# Mutating a minibinder against TEN1

The target was TEN1, a telomere length regulation and capping protein from Sordariomycetes.

Target sequence: MSRGPLPTQLCLLSDLLSKSPGAKVRFLGCVTSYSTVSAVLTLKHDFPQGSNVTALVDVSLLLETLKSAETSIGEWVNVIGYVTPAPSGTRTRGTSRNPQNVAIQALLLYSAGPLNVQRYETNFGAD

Starting binder: MTLEELEELRAHPTLENQRRFVRYLRRELARYERQGIGPENRRYDFIFLFLEAWGESDAEERQALFRGAVEQMIAWARRDQ

Folding the sequences together gives this model.
Amino acid sequence: MSRGPLPTQLCLLSDLLSKSPGAKVRFLGCVTSYSTVSAVLTLKHDFPQGSNVTALVDVSLLLETLKSAETSIGEWVNVIGYVTPAPSGTRTRGTSRNPQNVAIQALLLYSAGPLNVQRYETNFGAD
Amino acid sequence: MTLEELEELRAHPTLENQRRFVRYLRRELARYERQGIGPENRRYDFIFLFLEAWGESDAEERQALFRGAVEQMIAWARRDQ
């Protein structure tokens, strides 16, 4: 029997495109850039290989607690938050834009610590 | 829980202190709910999401979650002083 509030959806970063705005998500990503001006952390996780999904993670609510290790390029971090609407004016037709970006409002962000990425991927890619 | 107590939990991230922190957050969530505060409130939502993730995590992930969440609670405790 199903009951209770909506759970946080543990998913691959590549699966974020399938989530509706407002969905609660938890995912792992690797930092590829950080903008202190916009407070946006850019995360990628190329799994399955060939995935070209980028999470644009708004960390403005976390600025007092973010550490340099969590914003360093190449660092693996976990994000818990909400999928937010795509920026206004985004087009997929007749432009060079690629709709593989997903906007996330972060409420929790933490270093993966001694993470084995291959083991993490095995849990999702288990056949 | 006081700022000093939160700082003690941060300094000594033992399993016992992680459990103390979780119990504290469960009490805080219940307090919010008695006050009619729900997921539209950022602090409620943070605590709810933390407790959900905690329940679904193994020991290694729990320690990482704990470190992040205790820092946030300390930051809020400082602002409330």
């Amino acid at each position: 029997m199903s009951r209770g509030p909506l759970p946080t959806q543990l998913c691959l970063l590549s699966d974020l495109l399938s989530k509706s705005p407002g969905a609660k998500v938890r995912f792992l990503g690797c930092v590829t850039s950080y903008s202190t001006v916009s407070a946006v952390l850019t995360l990628k996780h190329d799994f399955p290989q060939g995935s070209n999904v980028t999470a644009l993670v708004d960390v403005s609510l976390l600025l007092e607690t973010l550490k340099s290790a969590e914003t360093s390029i190449g660092e693996w971090v976990n994000v818990i938050g909400y999928v937010t609407p795509a920026p206004s004016g985004t087009r997929t037709r007749g432009t060079s834009r690629n709709p593989q970006n997903v906007a996330i409002q972060a409420l929790l962000l933490y270093s993966a610590g001694p993470l084995n990425v291959q083991r993490y991927e095995t849990n999702f890619g288990a056949d | 829980m006081t700022l000093e107590e939160l700082e003690e939990l941060r300094a000594h991230p033992t399993l016992e202190n992680q459990r103390r922190f979780v119990r504290y957050l469960r009490r805080e969530l219940a307090r919010y709910e008695r006050q009619g505060i729900g997921p539209e409130n950022r602090r409620y939502d943070f605590i709810f999401l933390f407790l959900e993730a905690w329940g679904e995590s193994d020991a290694e992930e729990r320690q990482a979650l704990f470190r992040g969440a205790v820092e946030q609670m300390i930051a809020w405790a400082r602002r409330d002083q």

All structures and outcomes here were computed, and none was confirmed by experiment.

## Around the target's Arg26

When it came to the binder's Glu61→Lys, predicted binding got worse. Glu61, in helix 4, had formed a salt bridge with the target's Arg26 and hydrogen-bonded to its Tyr110. With lysine the binder could not be placed reliably, plausibly because a positive charge now faced the arginine.

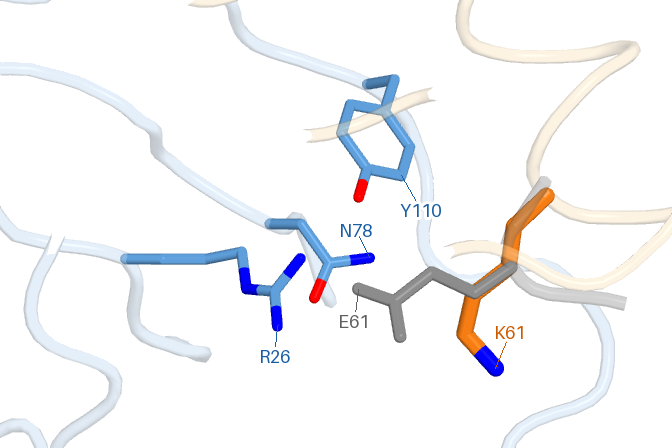
Glu61→Lys near the target's Arg26 and Tyr110, with the old side chain gray, the new one orange and target residues blue. In every panel, a dashed line is a polar contact in that particular model; the discussion ignores those that don't recur across predictions.

Taken on its own, Glu61→Leu appeared to disfavor predicted binding. The binder's placement was again uncertain. Leucine brings no charge repulsion, so both results suggested that the carboxylate's polar bonds were what mattered, and Glu61 stayed.

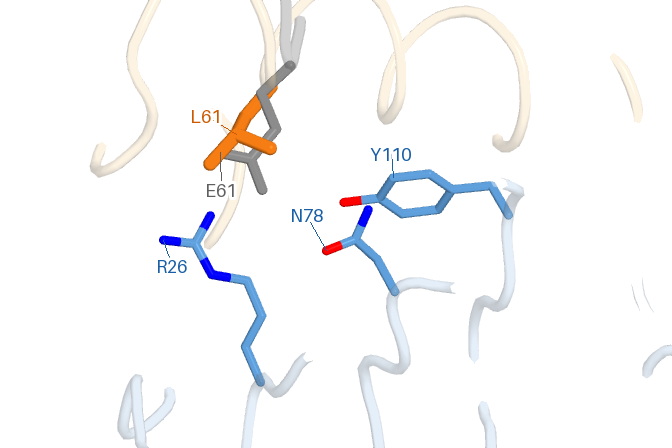
Glu61→Leu beside the target's Arg26, Asn78 and Tyr110.

With Ser57→Asn and Ala75→Glu, the modelled association seemed to deteriorate. Ser57, in a binder loop, had hydrogen-bonded to the target's Arg26, while Ala75 in helix 4 had grazed its Glu64 and Thr65. No dependable complex emerged. A disturbed hydrogen bond or repulsion between glutamates could have been responsible, but neither mutation was tested alone.

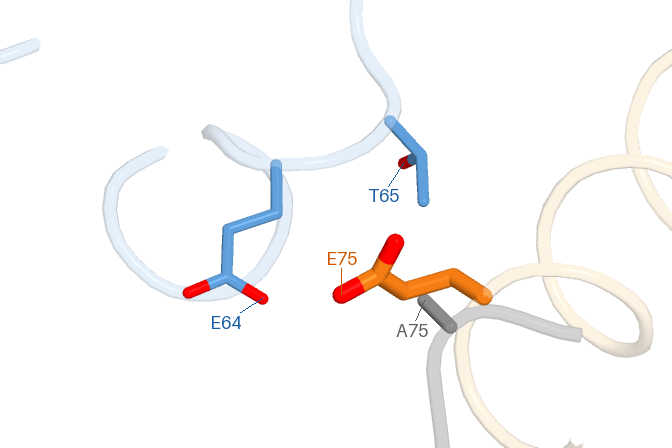
Ala75→Glu next to the target's Glu64 and Thr65.

## The leucine patch and the face of helix 4

The variant with Phe46→Val and Arg79→Thr came out level with the parent in the prediction. In helix 3, valine still rested against the target's Leu107 and Leu108, as phenylalanine had. In helix 4, threonine gave up arginine's salt bridge to the target's Glu64. Neither the ring nor the bridge seemed essential, but the parent was retained.

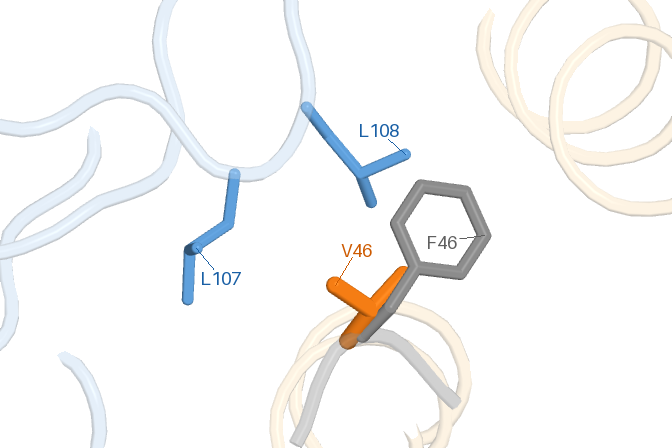
Phe46→Val at the target's Leu107 and Leu108.

With Ala64→Gln, the binder was predicted to grip the target far better. Alanine, in helix 4, had touched the target's Tyr110. Glutamine reached its Gly113 instead, and the binder's Leu65 gained contact with the target's Leu108. Glycine leaves the backbone exposed, which may suit a long, neutral, polar neighbor. This variant became the parent.

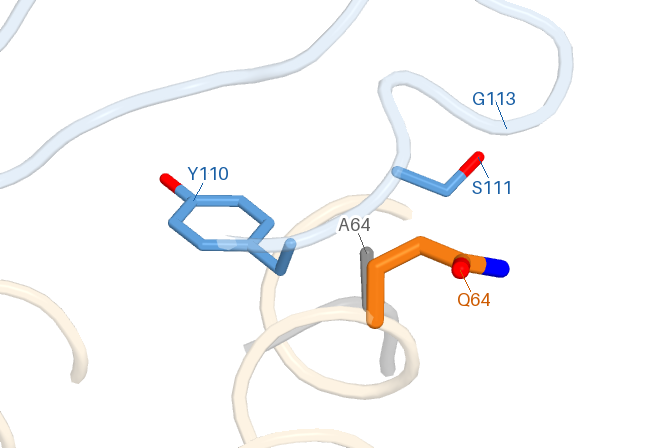
Ala64→Gln alongside the target's Tyr110, Ser111 and Gly113.

As for Gln64→Arg, computed binding got worse. Arginine kept the contact with the target's Gly113 and added a hydrogen bond to the backbone of its Ala112, but the binder's Leu65 lost the target's Leu108. The larger side chain may have gained its bond at the expense of nearby packing, so glutamine remained.

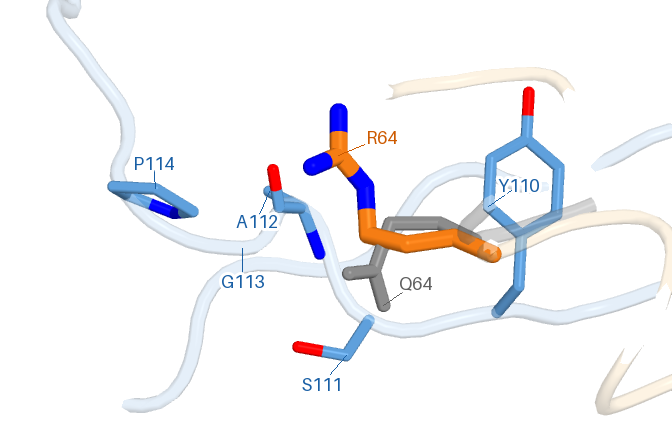
Gln64→Arg near the target's Ala112, Gly113 and Pro114.

By itself, Gly68→Ala appeared to favor binding in the model. Glycine had made no consistent contact from helix 4, whereas the new methyl group brushed the target's Leu108, Leu109 and Tyr110. It may have filled a small gap, and alanine also generally steadies a helix. Ala68 was carried forward alongside Gln64.

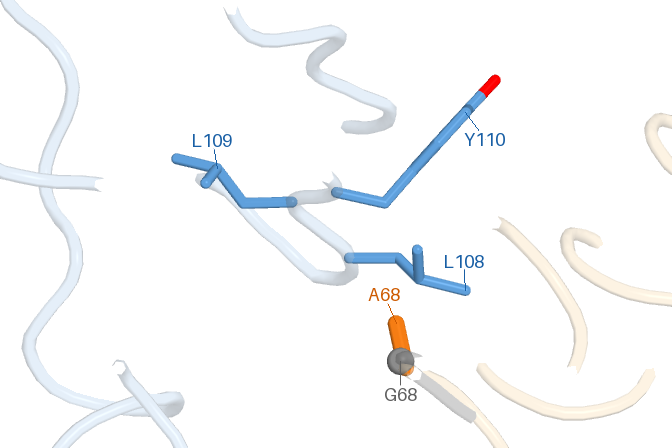
Gly68→Ala facing the target's Leu108, Leu109 and Tyr110.

With Glu71→Gln, the predicted association seemed to weaken. Glu71, further along helix 4, had lain against the target's Thr65 and formed a salt bridge with its Lys67. Glutamine kept only the threonine contact, although the binder's Phe46 picked up the target's Leu107. Since the two side chains are similar in shape, the lost charge was the likely cause.

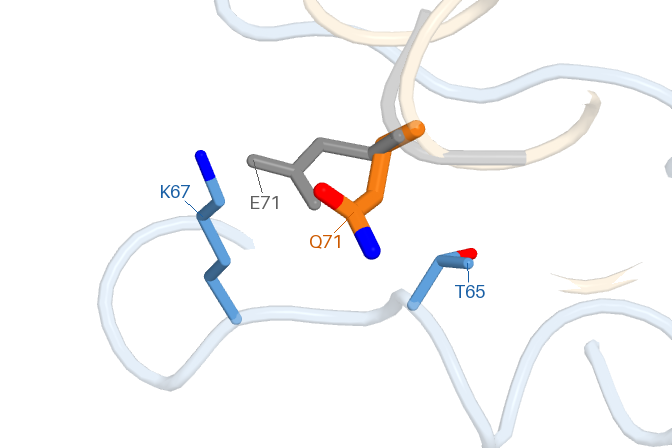
Glu71→Gln by the target's Thr65 and Lys67.

When Gln64→Thr was modelled, it came out far behind the parent. Threonine missed the target's Gly113 and only skimmed its Tyr110 and Ser111. In helix 3, Phe46 gained the target's Leu107, but Leu49 lost it, and Glu52 no longer nestled against the target's Thr8. A short, branched side chain may have changed how the whole binder sat.

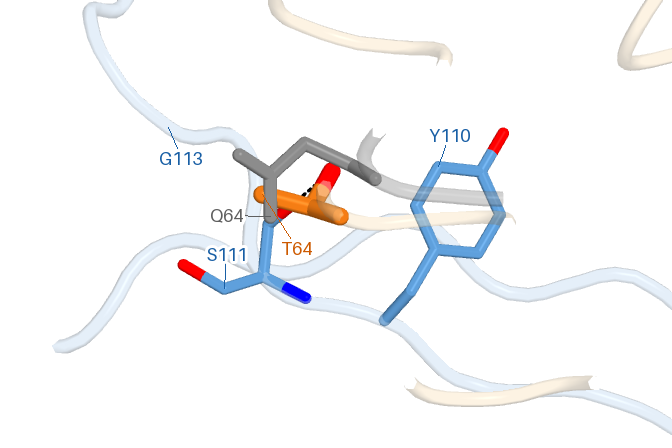
Gln64→Thr near the target's Tyr110, Ser111 and Gly113.

## Helix 3 and its surroundings

With Phe48→Leu, the binder was expected to grip the target less well. Phe48 had no persistent target contact in this parent, and leucine just reached the target's Lys24. Elsewhere, the binder's Arg42 and Glu52 lost their hydrogen bonds to the target's Leu61 and Thr8, while Glu52 found its Gln9 and Glu56 its Pro7. The ring may have helped position helix 3 indirectly.

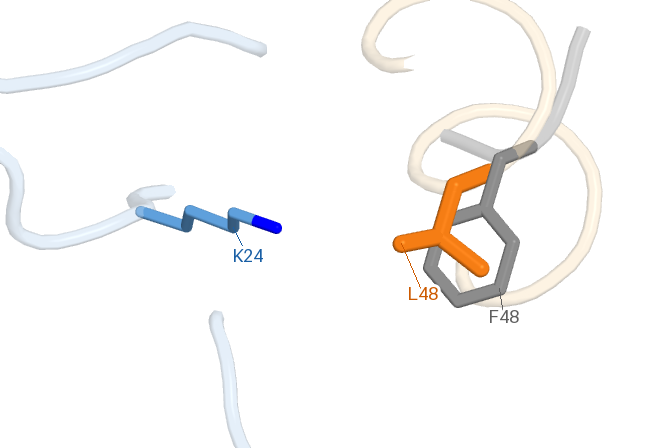
Phe48→Leu near the target's Lys24.

When it came to Phe50→Met with Ala68→Glu, predicted binding got much worse. Methionine preserved phenylalanine's contact with the target's Leu108. Unlike the lightly touching alanine, Glu68 pressed against the target's Leu109 and Tyr110, hydrogen-bonded to its Thr65 and formed a salt bridge with its Lys67. It also approached the target's Glu70. Repulsion or crowding may have outweighed the new bonds, though the methionine could have contributed.

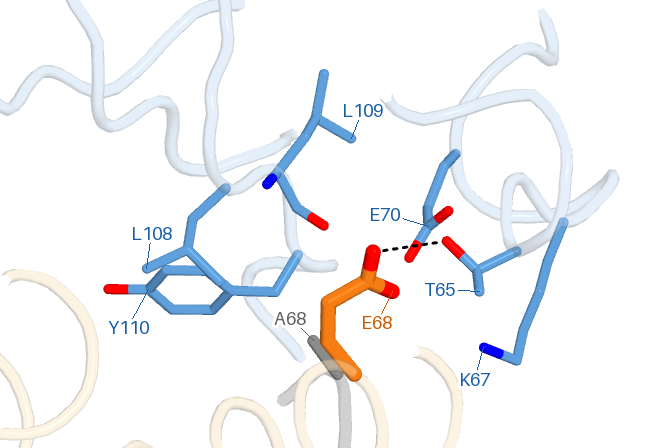
Ala68→Glu among the target's Thr65, Lys67, Glu70, Leu109 and Tyr110.

Taken together, Arg42→Gln and Glu52→Asp appeared to disfavor modelled binding. Gln42 still touched the target's Leu61 but lacked arginine's hydrogen bond to its backbone. Asp52 kept a hydrogen bond to the target's Thr8 while leaning on Pro7, and the binder's Leu49 shifted from the target's Leu107 to Thr8. Both side chains were shorter, and lost reach at either could have explained the result.

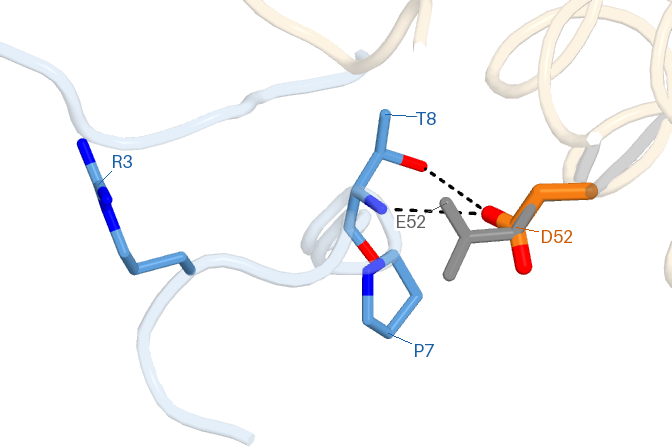
Glu52→Asp beside the target's Arg3, Pro7 and Thr8.

With Ala53→Met, the computed association seemed to deteriorate sharply. Ala53 had sat against the target's Arg26, and with methionine the model found no convincing arrangement. There was probably too little room beside the arginine for a long side chain.

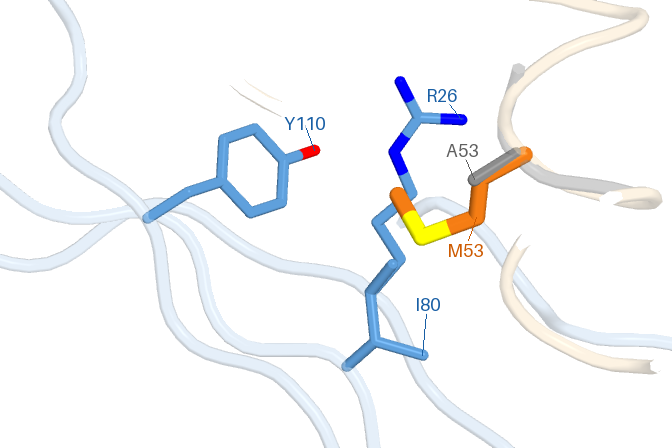
Ala53→Met, laid onto the parent's pose, with the target's Arg26, Ile80 and Tyr110.

## The target's Gly113 loop and Lys24 strand

In the prediction, Gln64→Ile landed far behind the parent. Glutamine had rested on the target's Gly113, whereas isoleucine left the binding geometry unresolved. Like threonine, isoleucine branches next to the backbone, which suits helices poorly. The series suggested that this position needed an unbranched stem, longer than alanine but without arginine's bulk or charge.

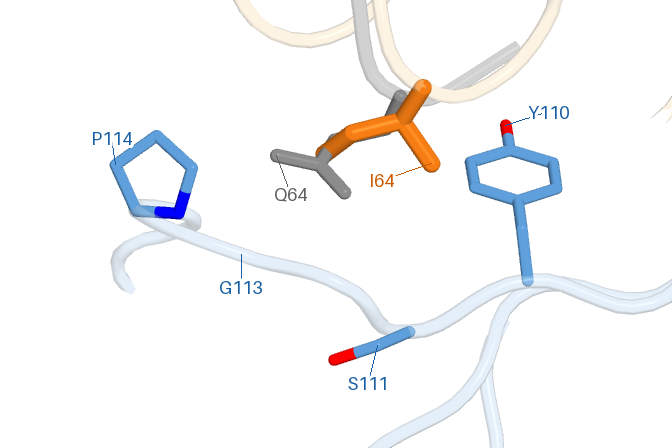
Gln64→Ile near the target's Tyr110, Gly113 and Pro114.

With Glu60→Tyr, the binder's predicted grip on the target worsened. Glutamate, in helix 4, had touched the target's Pro114. Tyrosine lay against its Gly113 instead, and the binder's Phe46 gained the target's Leu107. These contacts offered no clear explanation for the decline.

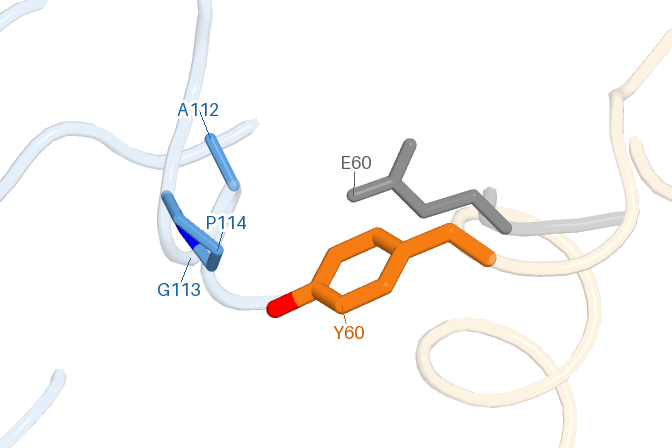
Glu60→Tyr at the target's Ala112, Gly113 and Pro114.

As for Leu49→Thr with Arg79→Lys, predicted binding got far better. Threonine, in helix 3, kept leucine's contacts with the target's Ile80 and Leu107 and added a hydrogen bond to its Lys24. Lys79 preserved the salt bridge to the target's Glu64. The binder's Phe46 gained the target's Leu107, while Phe50 lost Leu108. Threonine's methyl and hydroxyl plausibly suited a site where a nonpolar patch meets a lysine, but neither mutation was isolated. Both were kept.

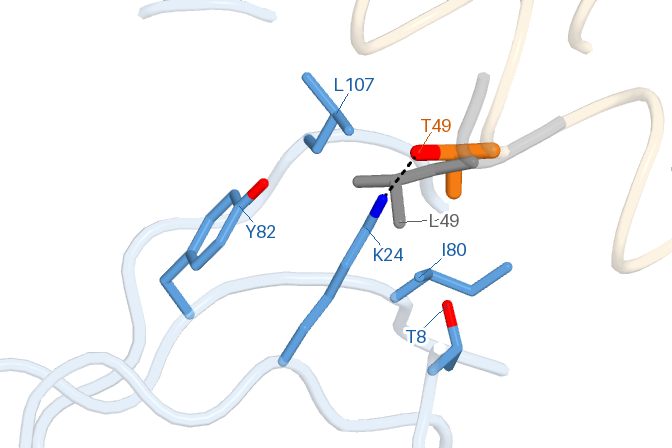
Leu49→Thr with the target's Lys24, Ile80, Tyr82 and Leu107.

## The interface as a whole

The best design combined Leu49→Thr, Ala64→Gln, Gly68→Ala and Arg79→Lys. Its interface was modelled with confidence, and its predicted binding was far better than that of the starting binder.

Final binder: MTLEELEELRAHPTLENQRRFVRYLRRELARYERQGIGPENRRYDFIFTFLEAWGESDAEERQQLFRAAVEQMIAWARKDQ

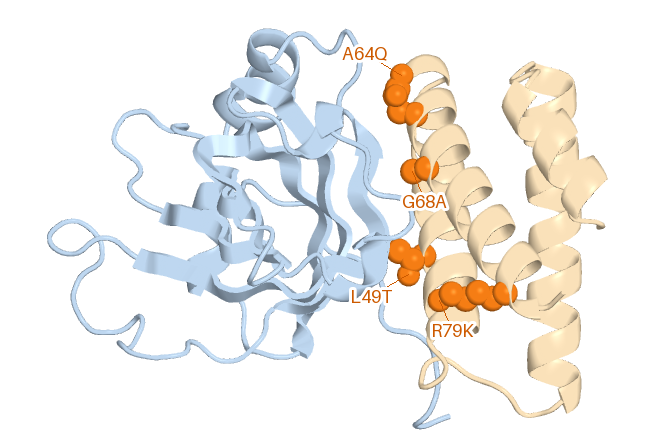
The final complex, with the target pale blue, the binder pale orange and the side chains that differ from the start as orange spheres.

The predictions favored a binder that covered the target's nonpolar strand residues and paired with the charges around them. In helix 3, that meant a hydrophobic residue at position 46 for the target's Leu107 and Leu108, a small one at 53, and the phenylalanine at 48. Thr49, paired with Lys79 in helix 4, was favored beside the target's Lys24. Arg42 and Glu52 were best left together, hydrogen-bonding to the target's Leu61 and Thr8.

In helix 4, the predictions favored glutamates at 61 and 71 for the target's Arg26 and Lys67, glutamine at 64 for its Gly113, and alanine at 68 against its Tyr110. They argued against removing either of those acidic groups, and against a bulky residue at 53, tyrosine at 60, or threonine, isoleucine or arginine at 64. Placing new glutamates near the target's own also looked risky, although it was tried only alongside other mutations.